# Designing a nanobody against an anti-anti-sigma factor

The target is an anti-anti-sigma factor from Allokutzneria albata, or possibly one domain of it.

Target sequence: MIRLPLSGVLNMASAPEVLRRVHRAVASAPRGTCVVLDLDDVVLLAAAGLTTLVAARQFGRAVGVPVRFVCTQPRLVKLIRQCGLEDELPVHHDAPTAVRGLPPAPRSPQ

Starting nanobody, numbered sequentially and not by an antibody scheme: EVQLVESGGGQVETGGSLRLSCQASGSLSGINLLAWFRQRPGKEREFVATIFQINNLTTYGSSVKGRFTISRDNAKSTVYLQMNSLKPEDTAVYYCYAATTGSESWGQGTQVTVSS

Backbone model:
């Protein structure tokens, strides 16, 4: 796998660099390799940040390189759910789970 | 769902140029990324070029970088692929690709044939 740690604020201003990093990783990925975006140091996910992550995953899918997400921050996981993006941004608890492509942890009762 | 229609394919001699167009149904503002892929005879579909909606970042496959340029015209809901310095190995069916939140669409393809 290729692990890409993201940090800080994901918004319109930071999106270009995130997409450049993802494109570089996906374009250079050996066959059978996935790219894992690690969100655990992300402080804020703005709307443009969410769209950026969706676009990154869609790009990998179109090229044939899976792009997956790791995040243990309950606040960001809840934000993704509240925005209705659970299916577009399946988030895993750790890198081994993300690499295997297991379903995200079940939703907590609300 | 976005519908995509490619045009501009055809026959051209080595060293020539062609411009492909891809008309999208509706506004491009709802599309996260637009891309061109191609399928050469007997080969799997391969990445050619991408333009991301959020920042207009463009990226290219290594075999076409420096020769091909992807662009878009939001007023016409159209994405373009300018292909210069064409080679016989660029002979392929070229596909337009669009991804929105929750869906992906492929065009029907347009044939490009580069002769010696």

All structures and outcomes here are computed predictions, and no binding has been measured.

## 1. Positions 57, 99, 101 and 103

What happens when the binder changes L to F at position 57, A to Q at 99, T to M at 101 and S to M at 103? The combination is expected to reduce affinity, so the starting design remains the parent sequence, the best so far. In the parent, L57 of CDR2 rests against target L19 and R20, while in CDR3, A99 meets target Q58 and T101 meets target E88. The variant has no reliable binding pose. All four side chains grow, so crowding is one possible cause.

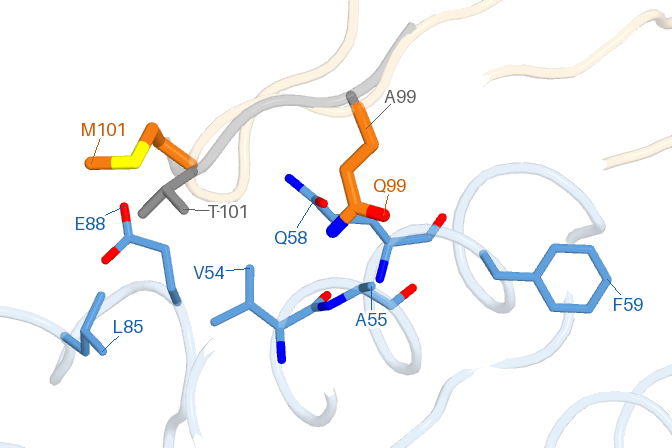
A to Q at 99 and T to M at 101, overlaid on the parent's pose near target Q58 and E88, with old side chains gray, new ones orange and target residues blue. These views use one predicted model apiece and draw its polar contacts as dashes; some don't hold up in repeat predictions, and the text doesn't count them.

## 2. Positions 33, 54, 57 and 101

How does the binder fare with L to E at position 33, I to Q at 54, L to I at 57 and T to I at 101? It comes out behind in the prediction and is set aside. L33 of CDR1 lies on target A55, Q58 and F59, and I54 of CDR2 on target M12, A15 and A48. Polar replacements may suit these largely nonpolar patches poorly, but the variant's placement is too uncertain to tell.

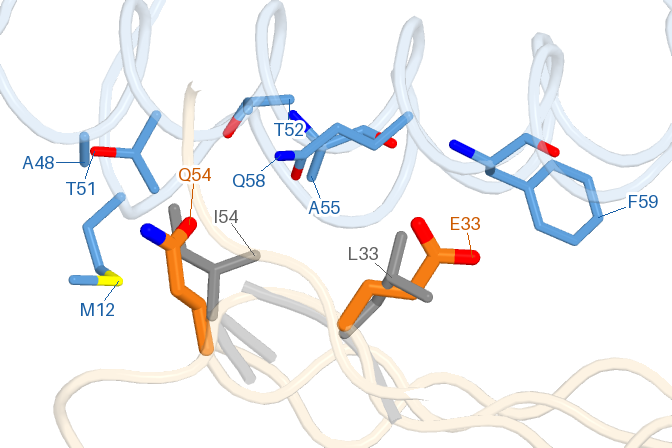
L to E at 33 and I to Q at 54, overlaid on the parent's pose near target M12, A48, A55 and F59.

## 3. Position 57

What does L to V at position 57 do alone? It brings a large predicted gain, and this design becomes the parent sequence. V57 keeps the contact with target L19 and trades R20 for P16, while binder N55 picks up target M12. The shorter side chain may let CDR2 settle more snugly against this helix.

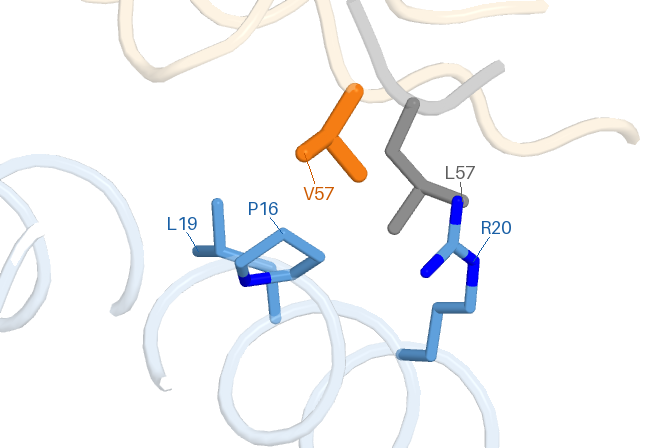
L to V at 57, with target P16, L19 and R20.

## 4. Positions 58, 100, 101 and 104

What follows from T to P at position 58, T to L at 100, T to Y at 101 and E to D at 104? The calculation strongly disfavors the set, and the parent stands. Binder T100 hydrogen-bonds through its backbone to target Q58, and T101 touches target E88. Binder T58 has no steady contact, though proline there could distort the backbone. With no trustworthy pose, the cause stays open.

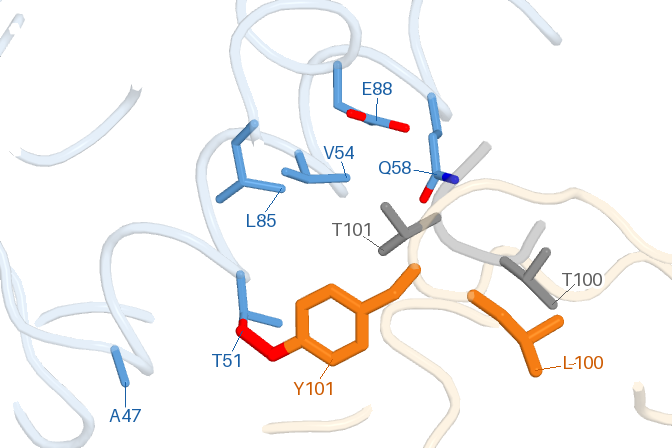
T to L at 100 and T to Y at 101, with target V54, Q58, L85 and E88.

## 5. Positions 33, 55, 56 and 57

What about L to F at position 33, N to R at 55, N to G at 56 and V to Y at 57? This is expected to be a much weaker binder and is dropped. The parent's N55 hydrogen-bonds to the backbone of target M12, and its V57 fits against target P16 and L19. Tyrosine may be too bulky where valine fits, though the model cannot place this variant with confidence.

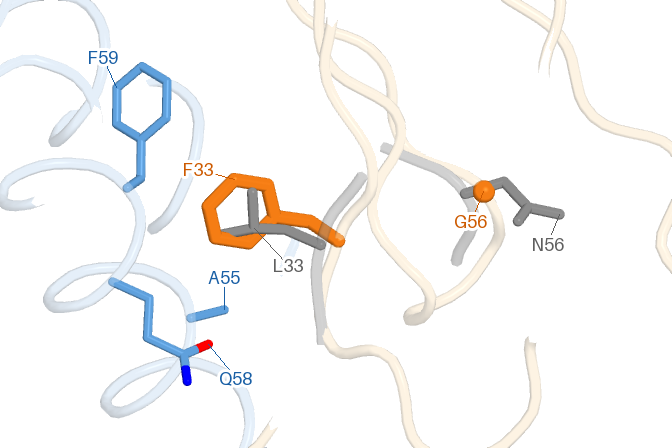
L to F at 33 and N to G at 56, with target A55, Q58 and F59.

## 6. Positions 52, 55, 97 and 103

Where do F to R at position 52, N to F at 55, Y to F at 97 and S to L at 103 lead? They lead to a large predicted loss, so none is kept. Binder F52 of CDR2 sits among target L19, A55 and F59, and Y97 touches target A62. No dependable pose emerges. A charged arginine in that hydrophobic patch is a plausible cause among the four.

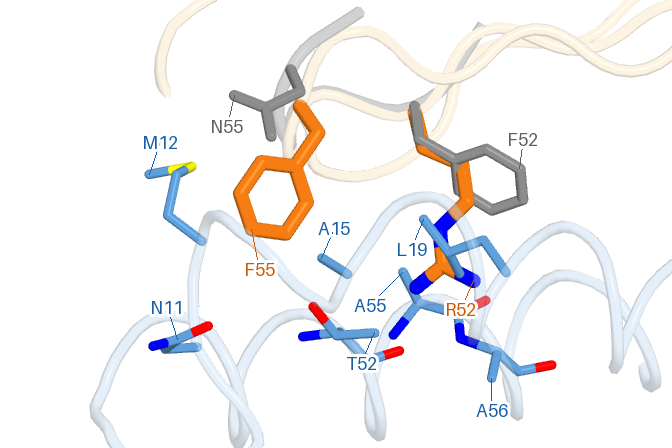
F to R at 52 and N to F at 55, overlaid on the parent's pose near target M12, A15, L19 and A55.

## 7. Position 52

What is the effect of F to L at position 52 by itself? It is expected to reduce affinity sharply, and F52 stays. Leucine is hydrophobic too, yet the binder no longer finds a settled position. The broad aromatic ring is probably needed to span target L19, A55 and F59.

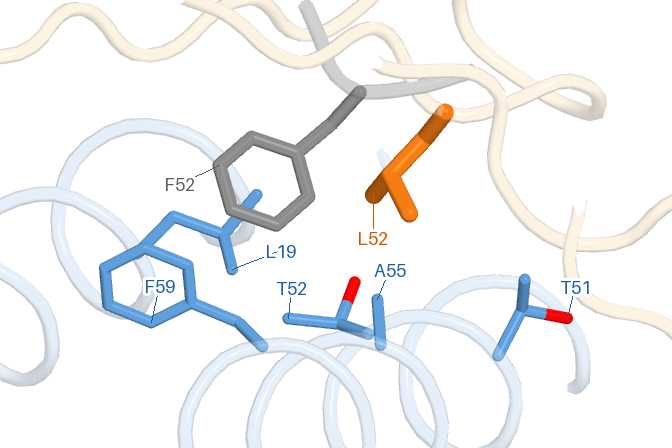
F to L at 52, with target L19, A55 and F59.

## 8. Positions 33, 50, 52 and 57

How do L to N at position 33, T to N at 50, F to G at 52 and V to I at 57 work together? The variant falls far behind in the prediction and is discarded. In the parent, binder T50 and F52 both lean on target F59, with L33 on target A55 and Q58. The new pose is unresolved, but glycine and two asparagines would offer much less nonpolar surface here.

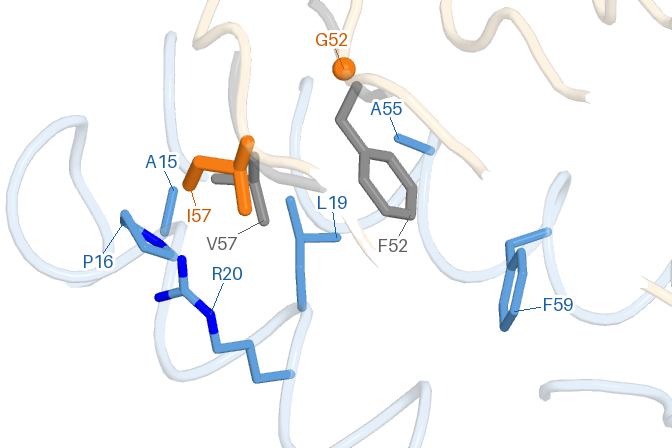
F to G at 52 and V to I at 57, overlaid on the parent's pose near target P16, L19, A55 and F59.

## 9. Positions 33, 34, 55 and 104

What comes of L to F at position 33, L to V at 34, N to G at 55 and E to D at 104? The set is expected to enhance affinity, and all four mutations enter the parent sequence. F33 reaches target F59 as well as A55 and Q58, while V34 and D104 make no steady target contact. G55 gives up the hydrogen bond to target M12, and binder I54 loses M12 and A15. Added aromatic packing may outweigh these losses, but no mutation is isolated, and F33 also featured in trial 5.

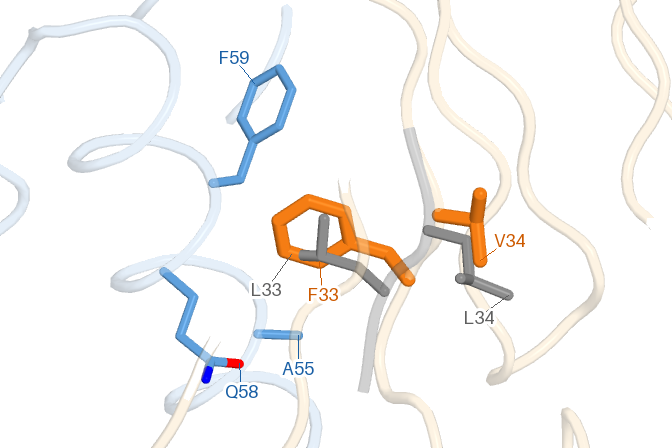
L to F at 33 and L to V at 34, with target A55, Q58 and F59.

## 10. Position 100

What does T to K at position 100 change? The calculation favors it, and it is carried forward. The hydrogen bond to target Q58 persists, as it uses the binder's backbone. Lysine adds no contact of its own, but neighboring T101 now reaches target V54, which suggests a small adjustment of CDR3.

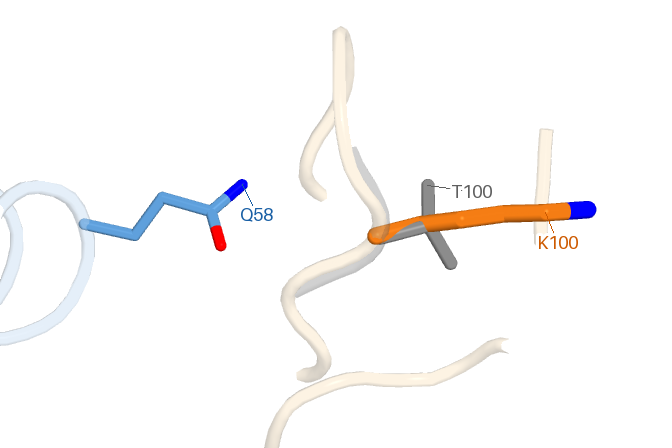
T to K at 100, with target Q58.

## 11. Positions 33, 54, 59 and 101

What results from F to I at position 33, I to F at 54, T to H at 59 and T to M at 101? A large loss is predicted, leaving the parent in place. I33 loses target Q58, and M101 swaps target E88 for L85. F54 touches target M12, A48 and T51, as I54 does in this parent. H59 retains the hydrogen bond to target H23 and adds R20, and binder Y97 gains a bond to the backbone of target Q58. These contacts do not readily explain so large a drop.

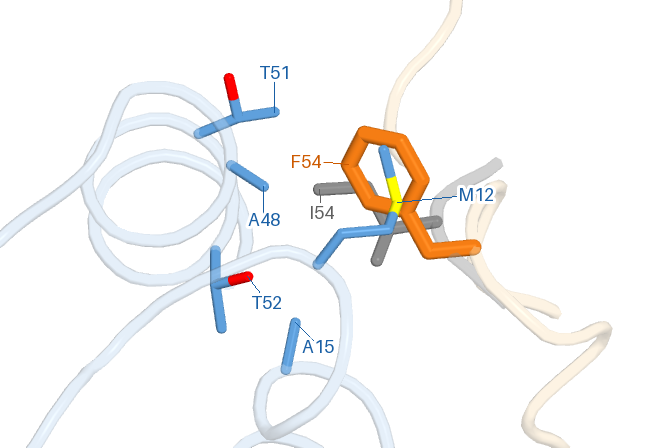
I to F at 54, with target M12, A48 and T51.

## 12. Position 55

How does G to K at position 55 compare? Predicted affinity is about the same, so glycine stays. Where G55 only grazes target P16, lysine lies against both M12 and P16, but binder I54 loses target A48. The two changes may cancel.

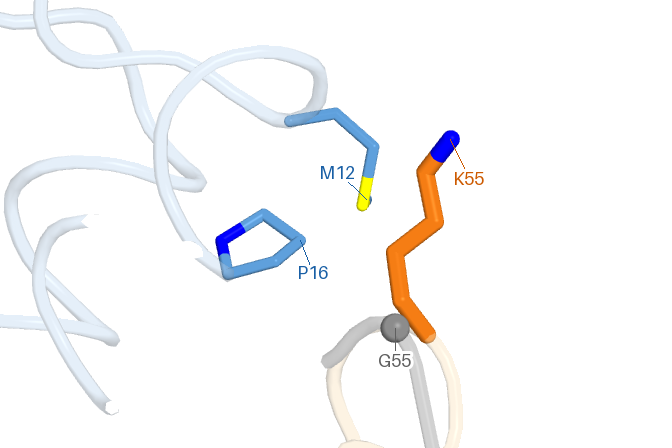
G to K at 55, with target M12 and P16.

## 13. Position 100

And K to M at position 100? The prediction is essentially level, and the parent keeps lysine. Methionine makes the same backbone hydrogen bond to target Q58. Since an uncharged side chain does as well, the gain in trial 10 probably does not depend on charge.

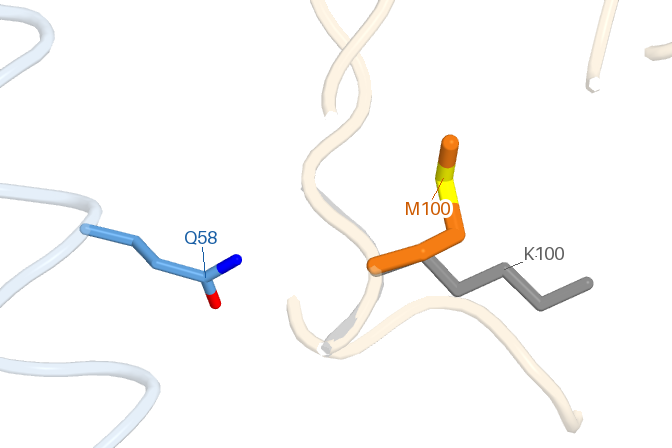
K to M at 100, with target Q58.

## 14. Positions 59, 99, 103 and 104

What happens with T to P at position 59, A to V at 99, S to D at 103 and D to K at 104? A much weaker binder is expected, and the mutations are rejected. Proline cannot donate a hydrogen bond to target H23 as binder T59 can, and valine may crowd target Q58 where A99 fits. Both ideas are tentative, since the pose is uncertain.

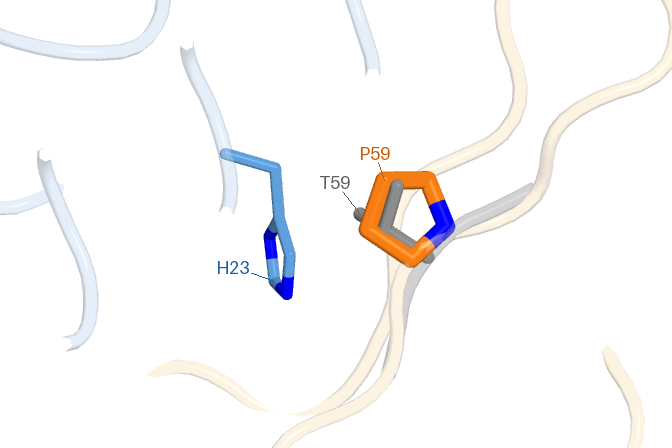
T to P at 59, overlaid on the parent's pose beside target H23.

## 15. Positions 52, 59, 97 and 102

What of F to I at position 52, T to A at 59, Y to F at 97 and G to H at 102? They are heavily disfavored by the calculation, and the parent is unchanged. The binder loses both the ring that meets target L19, A55 and F59 and the hydroxyl beside target H23. No convincing pose remains, and trial 7 makes the missing ring a likely contributor.

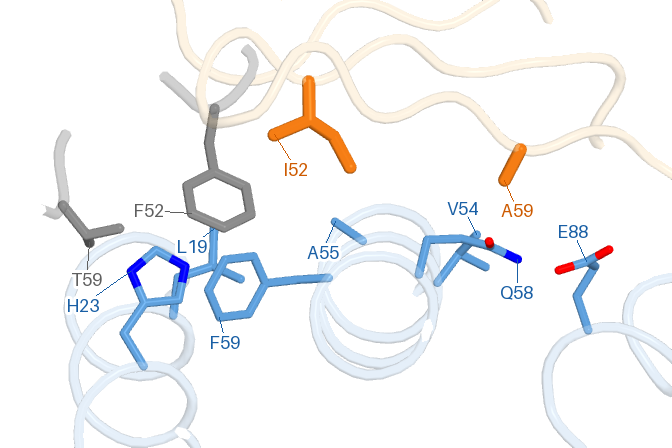
F to I at 52 and T to A at 59, with target L19, H23, A55 and F59.

## 16. Position 52

How does F to L at position 52 fare in the present parent sequence? It again gives a large predicted loss and is not adopted. This time the contacts can be read: L52 holds target L19 but loses A55 and F59, and binder T101 slips off target V54. Leucine appears too small to bridge the patch.

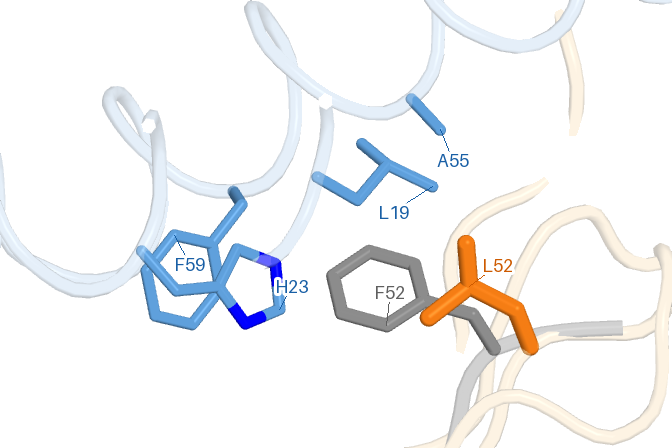
F to L at 52, with target L19, H23, A55 and F59.

## 17. Positions 33, 52, 57 and 101

What follows F to L at position 33, F to E at 52, V to L at 57 and T to S at 101? The variant comes out far behind in the prediction and is abandoned. It removes both binder rings from target A55 and F59, puts a charge there, and undoes the mutation of trial 3. Any of these could account for its lack of a clear pose.

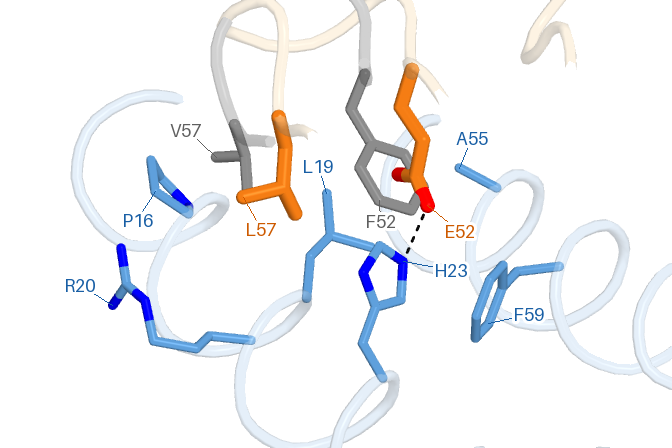
F to E at 52 and V to L at 57, with target P16, L19, A55 and F59.

## 18. Position 32

What does N to I at position 32, in CDR1, do? It is expected to reduce affinity greatly, so asparagine stays. I32 still touches target A55 but cannot make the hydrogen bond to target Q58, and binder T101 loses target V54. That polar link probably helps hold the loops in place.

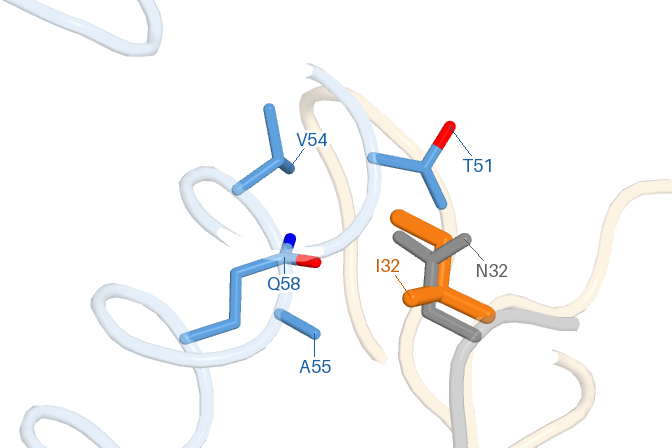
N to I at 32, with target V54, A55 and Q58.

## What the predictions favor

The best design comes from trial 10 and carries the mutations of trials 3, 9 and 10. It is expected to be a much stronger binder than the start, and its interface is modelled with confidence.

Final sequence: EVQLVESGGGQVETGGSLRLSCQASGSLSGINFVAWFRQRPGKEREFVATIFQIGNVTTYGSSVKGRFTISRDNAKSTVYLQMNSLKPEDTAVYYCYAAKTGSDSWGQGTQVTVSS

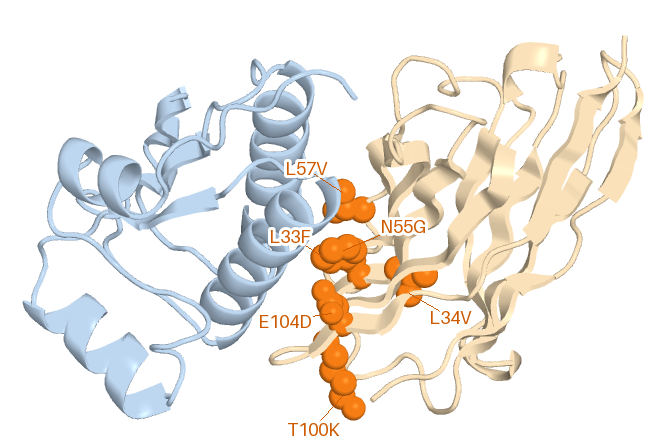
The final complex, with the target pale blue, the binder pale orange and side chains that differ from the start as orange spheres.

The predictions favor aromatic cover for the hydrophobic patch at target L19, A55 and F59. Binder F52 has the clearest support, with F33 alongside it. Framework F37 and F47, never varied, extend the cover to target A62 and V63. Near target P16, compact valine at binder position 57 is preferred to leucine.

Target Q58 takes hydrogen bonds from binder N32 and the backbone at position 100, where lysine or methionine serves. Binder T59 bonds to target H23, though it is never tested alone. Binder position 55 accepts either glycine or lysine.

The calculations argue most directly against replacing the binder's F52 with a smaller aliphatic residue or N32 with a nonpolar one. On weaker evidence from combined mutations, they also discourage charges in the hydrophobic patch, bulk at binder position 57 and proline at binder positions 58 and 59.